The target is a pyridoxamine 5'-phosphate oxidase family protein from Actinomycetes.

Target sequence: MAVTAFDRALIEESAKKSSLVWVRSRDLPRARPLWHVWHDGAVCVVGGPGEQPLDGLGADGVVVSCRSKDKGGRLIAWPAEVTELTPGTEEWESTTAALAAKRLNAPDADGLAARWATDCRILRLTPA

Starting minibinder sequence: QKFLSKEEEEEEVKEFYREMIKNNPKMSASIKKRAKRLMEKWLKEGMSSDEIIEKLLKIFYKA

A model of the two together, with the target as the first chain:
Amino acid sequence: MAVTAFDRALIEESAKKSSLVWVRSRDLPRARPLWHVWHDGAVCVVGGPGEQPLDGLGADGVVVSCRSKDKGGRLIAWPAEVTELTPGTEEWESTTAALAAKRLNAPDADGLAARWATDCRILRLTPA
Amino acid sequence: QKFLSKEEEEEEVKEFYREMIKNNPKMSASIKKRAKRLMEKWLKEGMSSDEIIEKLLKIFYKA
């Protein structure tokens, strides 16, 4: 089912107001909570050693949902395509800056982007 | 919306702790012990899994 322009506005608002998203994939036994940022039209996450796990979030797409505290856990759920960003590209750099601005208590904070480039993956979950 | 049993909610929190905190090789033992203590306290108080997970994320991962 395709995501409409109206749905994209609701998705963006929900993702920006949420501290985390819940991601369901056919390869996961249950939805996985992931901290994220909304950046350039997508939910963006970083994962790997020293960060949250991203295993099971393959190329087959996922369902992303936001659990709203204001509505007693009412979900806004939407399908997303999963793409992995390549370190060194402009898109990776801008997304890394957005993620780093929100990251607290990270190991090696001064070298955070370098560590993410070598040890981690950054994924975009784009409304589809 | 989501209707997990209480046991399923507790397991969701414990799995989050395991994957995001306990198994993180870059977190110190003292940080892991503190996070476990907070998780256990909030479970005992009856806090929802969503709230526990959000609070742990805000302390250990993200503003």

All structures and effects on binding described here come from computation rather than experiment.

## Design 1

What does K2E, a charge reversal in the binder's N-terminal loop, do?

It makes no predicted difference. K2 rests against the target's L75, while E2 has no stable partner, so that contact appears dispensable. The starting design remains the incumbent, the best so far and the basis for the next mutation.

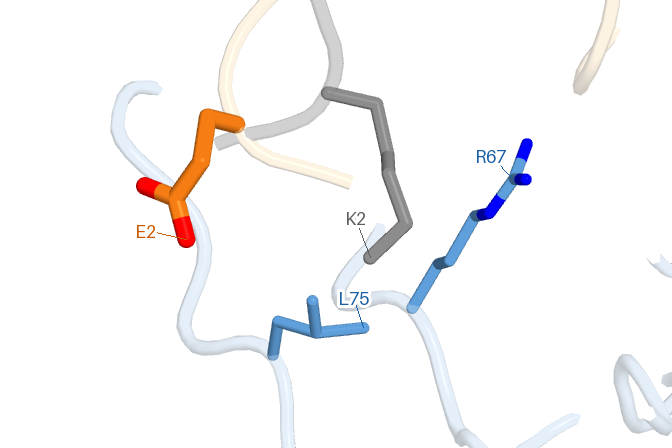
K2E with target R67 and L75, showing the old side chain in gray, the new in orange and target residues in blue. These views use one predicted model apiece and draw its polar contacts as dashes; the text counts only contacts that most of the models share.

## Design 2

How does D50Y, in helix 3, fare?

It is expected to be a stronger binder and becomes the incumbent. D50 forms a salt bridge with target R67. Tyrosine gives up the charge pairing but lies against target L20, R67 and K69. A broad ring probably suits this patch because arginine and lysine, like leucine, offer hydrocarbon surface.

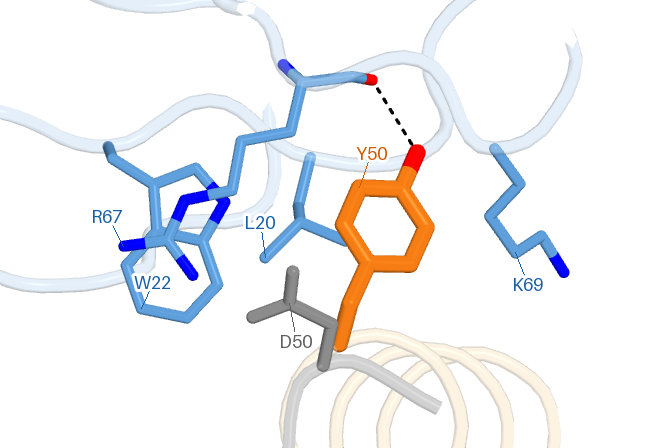
D50Y with target L20, W22, R67 and K69.

## Design 3

Does E51D, which shortens the next binder residue, matter?

The design is level by the score and is not kept. The binder's E51 has no lasting target contact, whereas D51 forms a salt bridge with target K69. Other contacts come and go, and the added charge pair brings no net benefit.

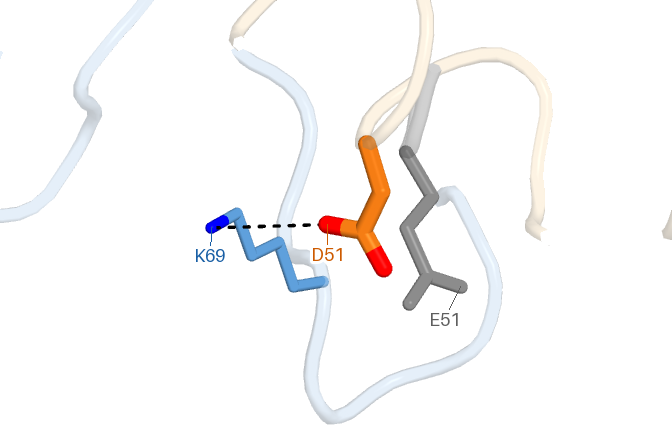
The binder's E51D with target K69.

## Design 4

What follows from K62S, in the C-terminal loop?

A large predicted gain follows, and the incumbent now carries D50Y+K62S. Local contacts explain little: K62 grazes target K102, and S62 grazes target N105. Elsewhere, the binder's N23 gains hydrogen bonds to the backbone of target G48, E51 and Q52. Removing the long, positive side chain may let the binder settle differently.

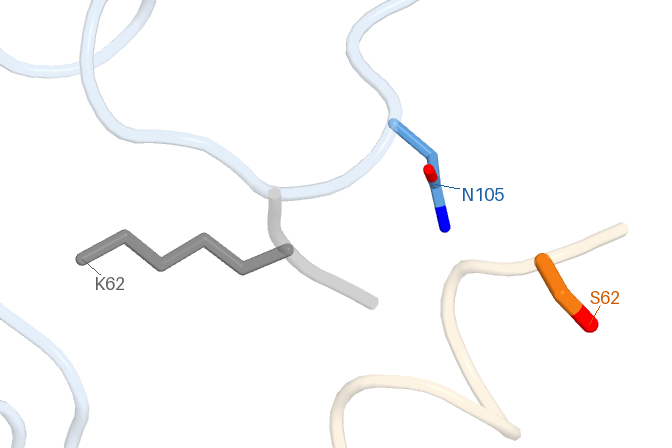
K62S with target N105, the old binder laid onto the new pose.

## Design 5

What happens when Y61L removes a ring from helix 3?

Predicted binding holds steady, and the incumbent keeps tyrosine. Y61 hydrogen-bonds to target W35 and E51 and sits against W35, R103 and L104. Leucine loses those side-chain bonds but touches target W35, E51 and R103, while its backbone bond moves from N105 to R103. Hydrophobic packing seems sufficient here.

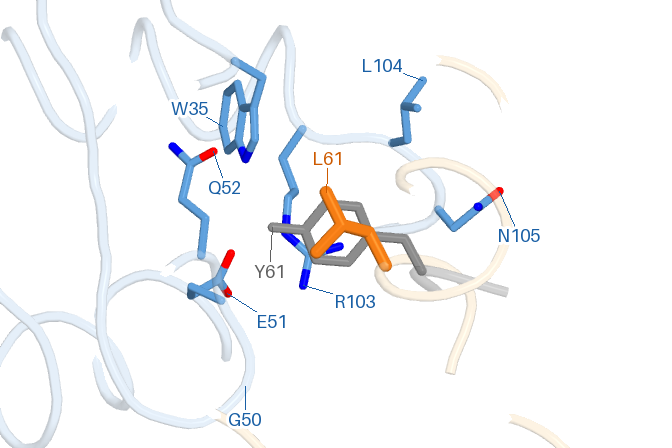
Y61L with target residues including W35, E51, R103 and N105.

## Design 6

How does N23Y, in helix 1, compare?

It is inferior by the score and is dropped. N23 hydrogen-bonds to the backbone of target G48, E51 and Q52. Tyrosine keeps the contact with target P53 but trades those bonds for one to D55. Its ring may be too bulky to sit as closely against this loop.

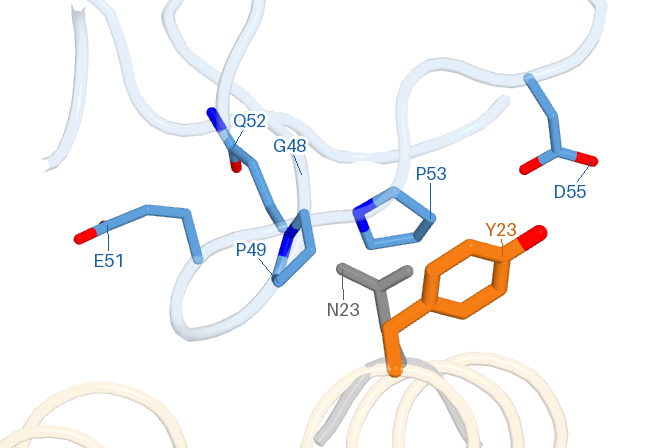
N23Y with target residues including G48, E51, Q52, P53 and D55.

## Design 7

What about E9Y, earlier in helix 1?

The predicted loss is large, so E9 stays. Neither side chain holds a target contact, which suggests an indirect effect. Salt bridges from the binder's E11 to target R30 and from its E19 to target R32 disappear, perhaps because the helix sits differently or carries less negative charge.

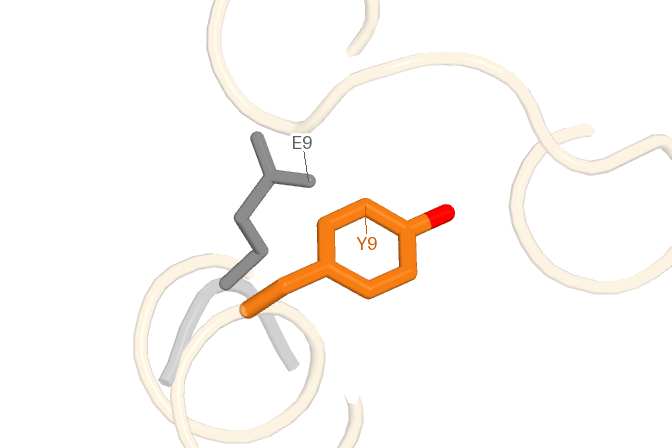
E9Y, with no target residue near enough to be drawn.

## Design 8

Does E11L, also in helix 1, change the prediction?

Not appreciably, and the incumbent stands. E11 lies against target R30 and forms a salt bridge with it, while leucine finds no regular partner. That bridge seems expendable, possibly because the binder's E15 also pairs with R30.

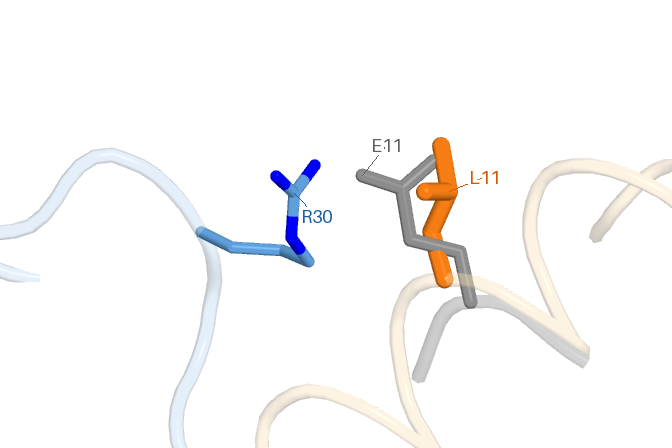
E11L with target R30.

## Design 9

Where does Y50E, an acid in place of the ring, leave the design?

It is expected to be a much weaker binder and is discarded. In the incumbent, Y50 contacts target L20, W22, R67 and K69 and hydrogen-bonds to the backbone of S19 and L20. Glutamate keeps only the W22 contact. A negative charge near these basic residues apparently cannot replace the ring and its hydroxyl.

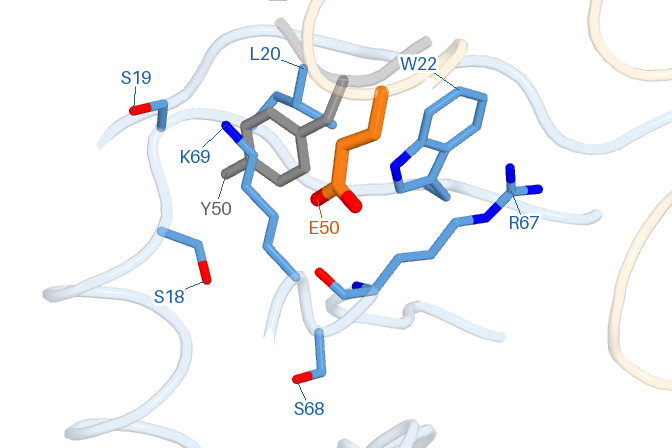
Y50E with target residues including S19, L20, W22, R67 and K69.

## Design 10

What is the effect of F3R, in the N-terminal loop?

The design roughly ties with the incumbent, which stays. Phenylalanine and arginine both merely brush target G72. That such different side chains fare alike suggests this position contributes little.

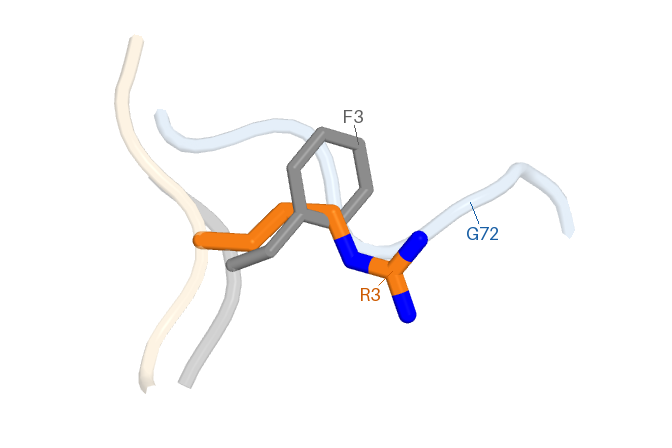
F3R with target G72.

## Design 11

What if N23A trims the helix 1 asparagine to a methyl group?

No real change is predicted, and N23 is retained. Alanine loses the hydrogen bonds to the backbone of target G48, E51 and Q52 but still touches P53. Those bonds therefore look optional, making bulk the likelier problem with N23Y and casting doubt on them as the reason K62S helps.

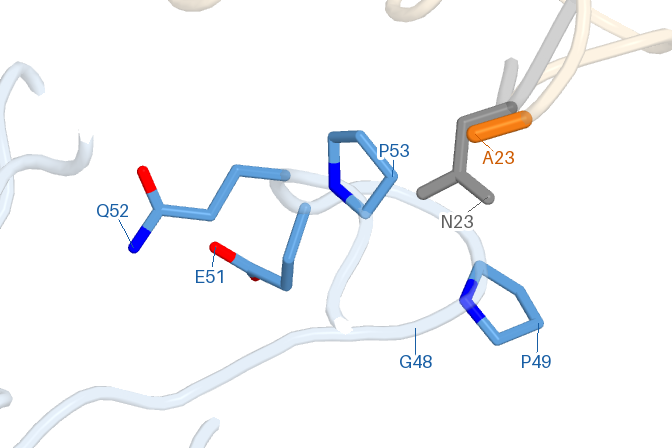
N23A with target G48, P49, E51, Q52 and P53.

## Design 12

How does Y50L, with an aliphatic side chain, perform?

It is far inferior by the score and is set aside. Of tyrosine's target partners, leucine keeps only R67, and the binder shifts on the target. Hydrophobicity alone seems inadequate without tyrosine's reach, flat face and hydrogen bonding.

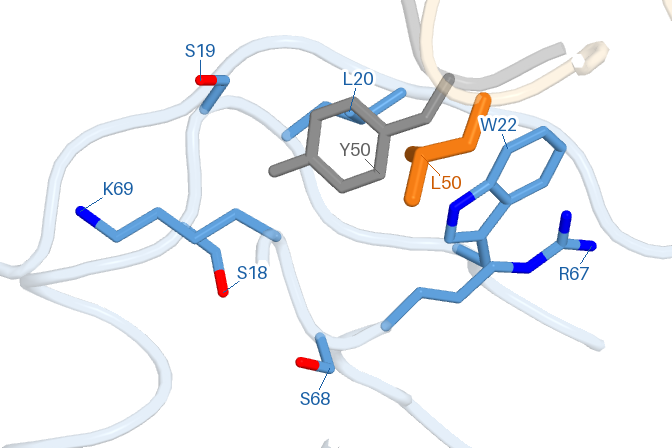
Y50L with target residues including S19, L20, W22, R67 and K69.

## Design 13

And Y50V, with a shorter, branched side chain?

A large predicted loss leaves the incumbent in place. Valine touches target W22, R67 and K69 but misses L20 and cannot make tyrosine's bonds to the backbone of S19 and L20. Keeping most of the same neighbors is apparently not enough, and valine's low helix preference may add to the cost.

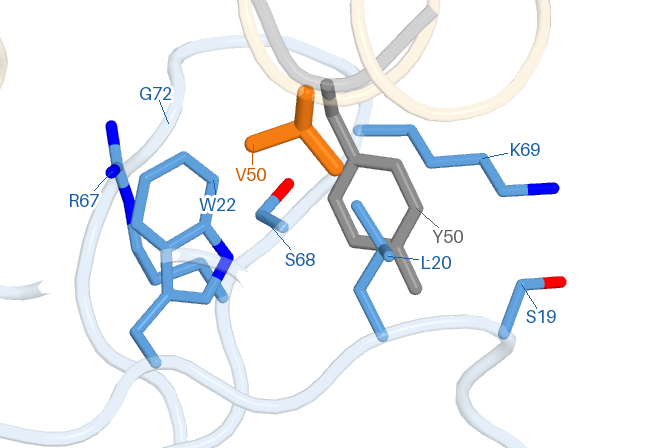
Y50V with target residues including S19, L20, W22, R67 and K69.

## Design 14

What comes of E12N, a shorter, neutral residue in helix 1?

The result is expected to be a far weaker binder, so E12 stays. The glutamate rests on target W22, hydrogen-bonds to it and forms a salt bridge with target R67. Asparagine only skims target R30, and the pose moves. E12's length and charge together probably help anchor the helix.

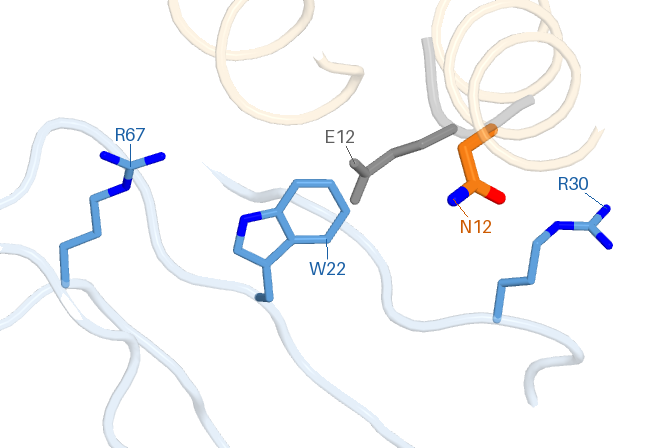
E12N with target W22, R30 and R67.

## Design 15

Does K2Q, which removes a charge near the N-terminus, make a difference?

It is about equal by the score and is not adopted. K2 has no persistent contact in this incumbent, while Q2 makes a backbone-to-backbone hydrogen bond with target R74. A bond at a possibly mobile chain end may be worth little.

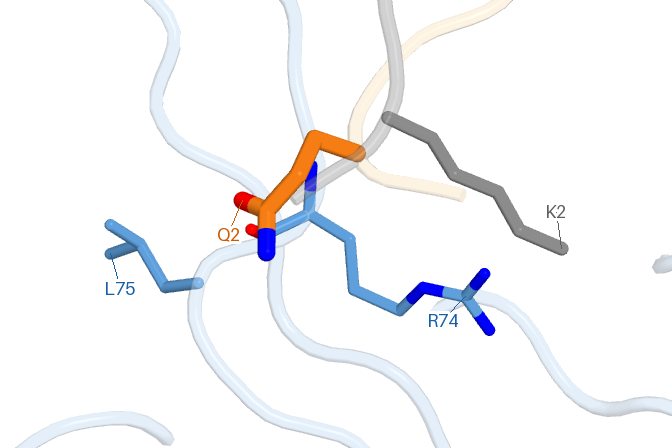
K2Q with target R74 and L75.

## Design 16

What happens when Y50D restores the starting residue?

The reversal brings a large predicted loss, and tyrosine remains. Aspartate touches target W22 and regains the R67 salt bridge, but lacks tyrosine's contacts with target S19, L20 and K69. The binder's E12 also loses its hydrogen bond to target W22, as with Y50E and Y50L, so tyrosine may support that neighboring interaction.

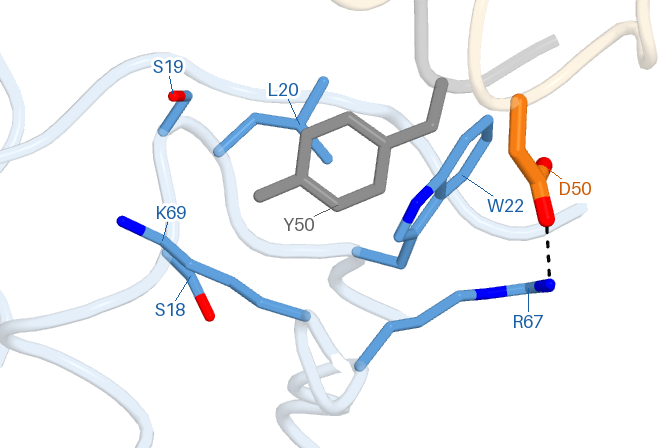
Y50D with target residues including S19, L20, W22, R67 and K69.

## Design 17

How does E11W, which puts a large ring on helix 1, turn out?

By the score it is far inferior, and it is rejected. Tryptophan loses E11's salt bridge to target R30 and finds no replacement, but so does the tolerated leucine. Bulk may instead disturb the helix's placement: the binder's E12 loses its hydrogen bond to target W22, and its E19 loses the bridge to target R32.

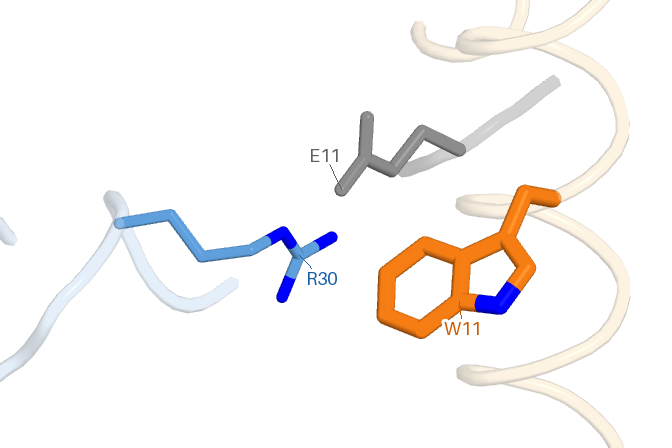
E11W with target R30.

## Design 18

What does K58Q do in helix 3?

It produces a large predicted loss, so K58 is kept. Lysine only grazes target L104 and N105, and glutamine grazes N105. The binder's E11 stops packing against target R30, but that also happens in designs with unchanged predictions. The contacts do not explain this result.

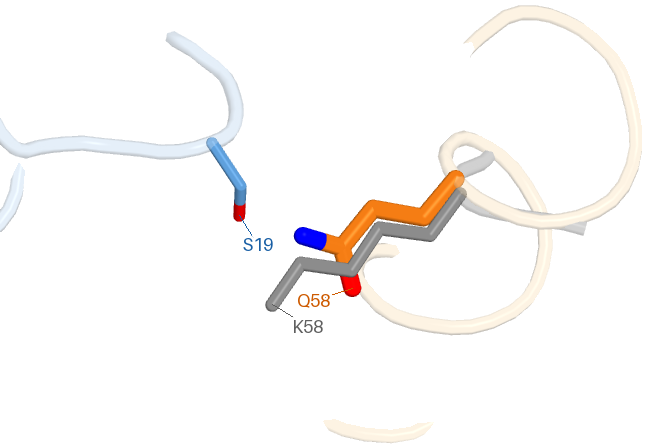
K58Q with target S19, the old binder laid onto the new pose.

## Design 19

How does K2E fare on top of D50Y+K62S?

Predicted binding is again essentially unchanged, and the incumbent holds. K2 has no settled partner, and E2 makes only glancing contact with target G73 and L75. Charge seems unimportant at this position.

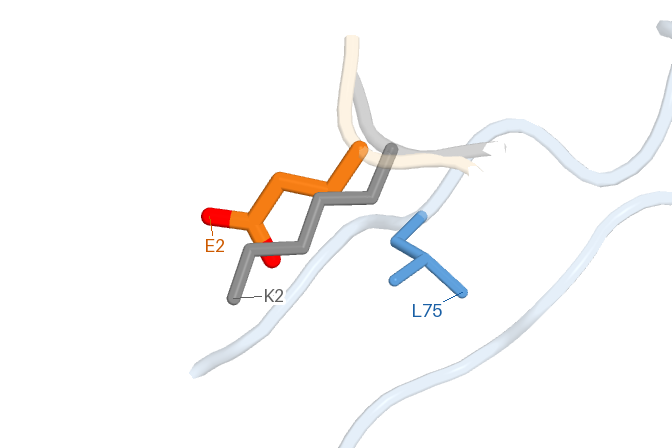
K2E with target L75.

## The overall best

Which design comes out ahead?

D50Y+K62S does. It is expected to be a much stronger binder than the starting design, and its interface is predicted with confidence.

Final sequence: QKFLSKEEEEEEVKEFYREMIKNNPKMSASIKKRAKRLMEKWLKEGMSSYEIIEKLLKIFYSA

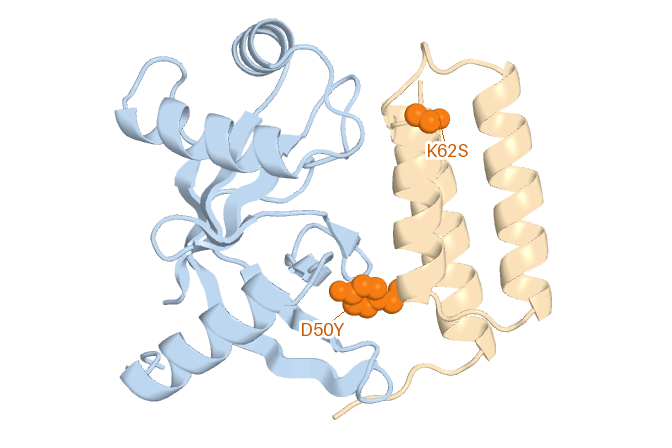
The final complex, with the target pale blue, the binder pale orange and the side chains of D50Y+K62S as orange spheres.

## What the target wants

What do the predictions favor in a binder?

Most clearly, they favor tyrosine at binder position 50 and glutamate at 12, both engaging target W22 and R67, with the tyrosine also bonding to the backbone of target S19 and L20. They prefer serine to lysine at 62, for uncertain reasons. Position 61 accepts tyrosine or leucine against target W35 and R103, and position 23 suits a small residue beside target P53.

The modelled interface also uses positions never mutated here. The binder's acidic E15, E19 and E54 pair with target R30, R32 and K69, respectively, while its hydrophobic F16, I53 and L57 together cover target L20, P33 and W35.

The predictions disfavor acidic or aliphatic residues at binder position 50, asparagine at 12, glutamine at 58, and the large aromatics tried at 9, 11 and 23. Positions 2 and 3 are tolerant, but E9Y and K58Q show that having little target contact does not make a residue safe to change.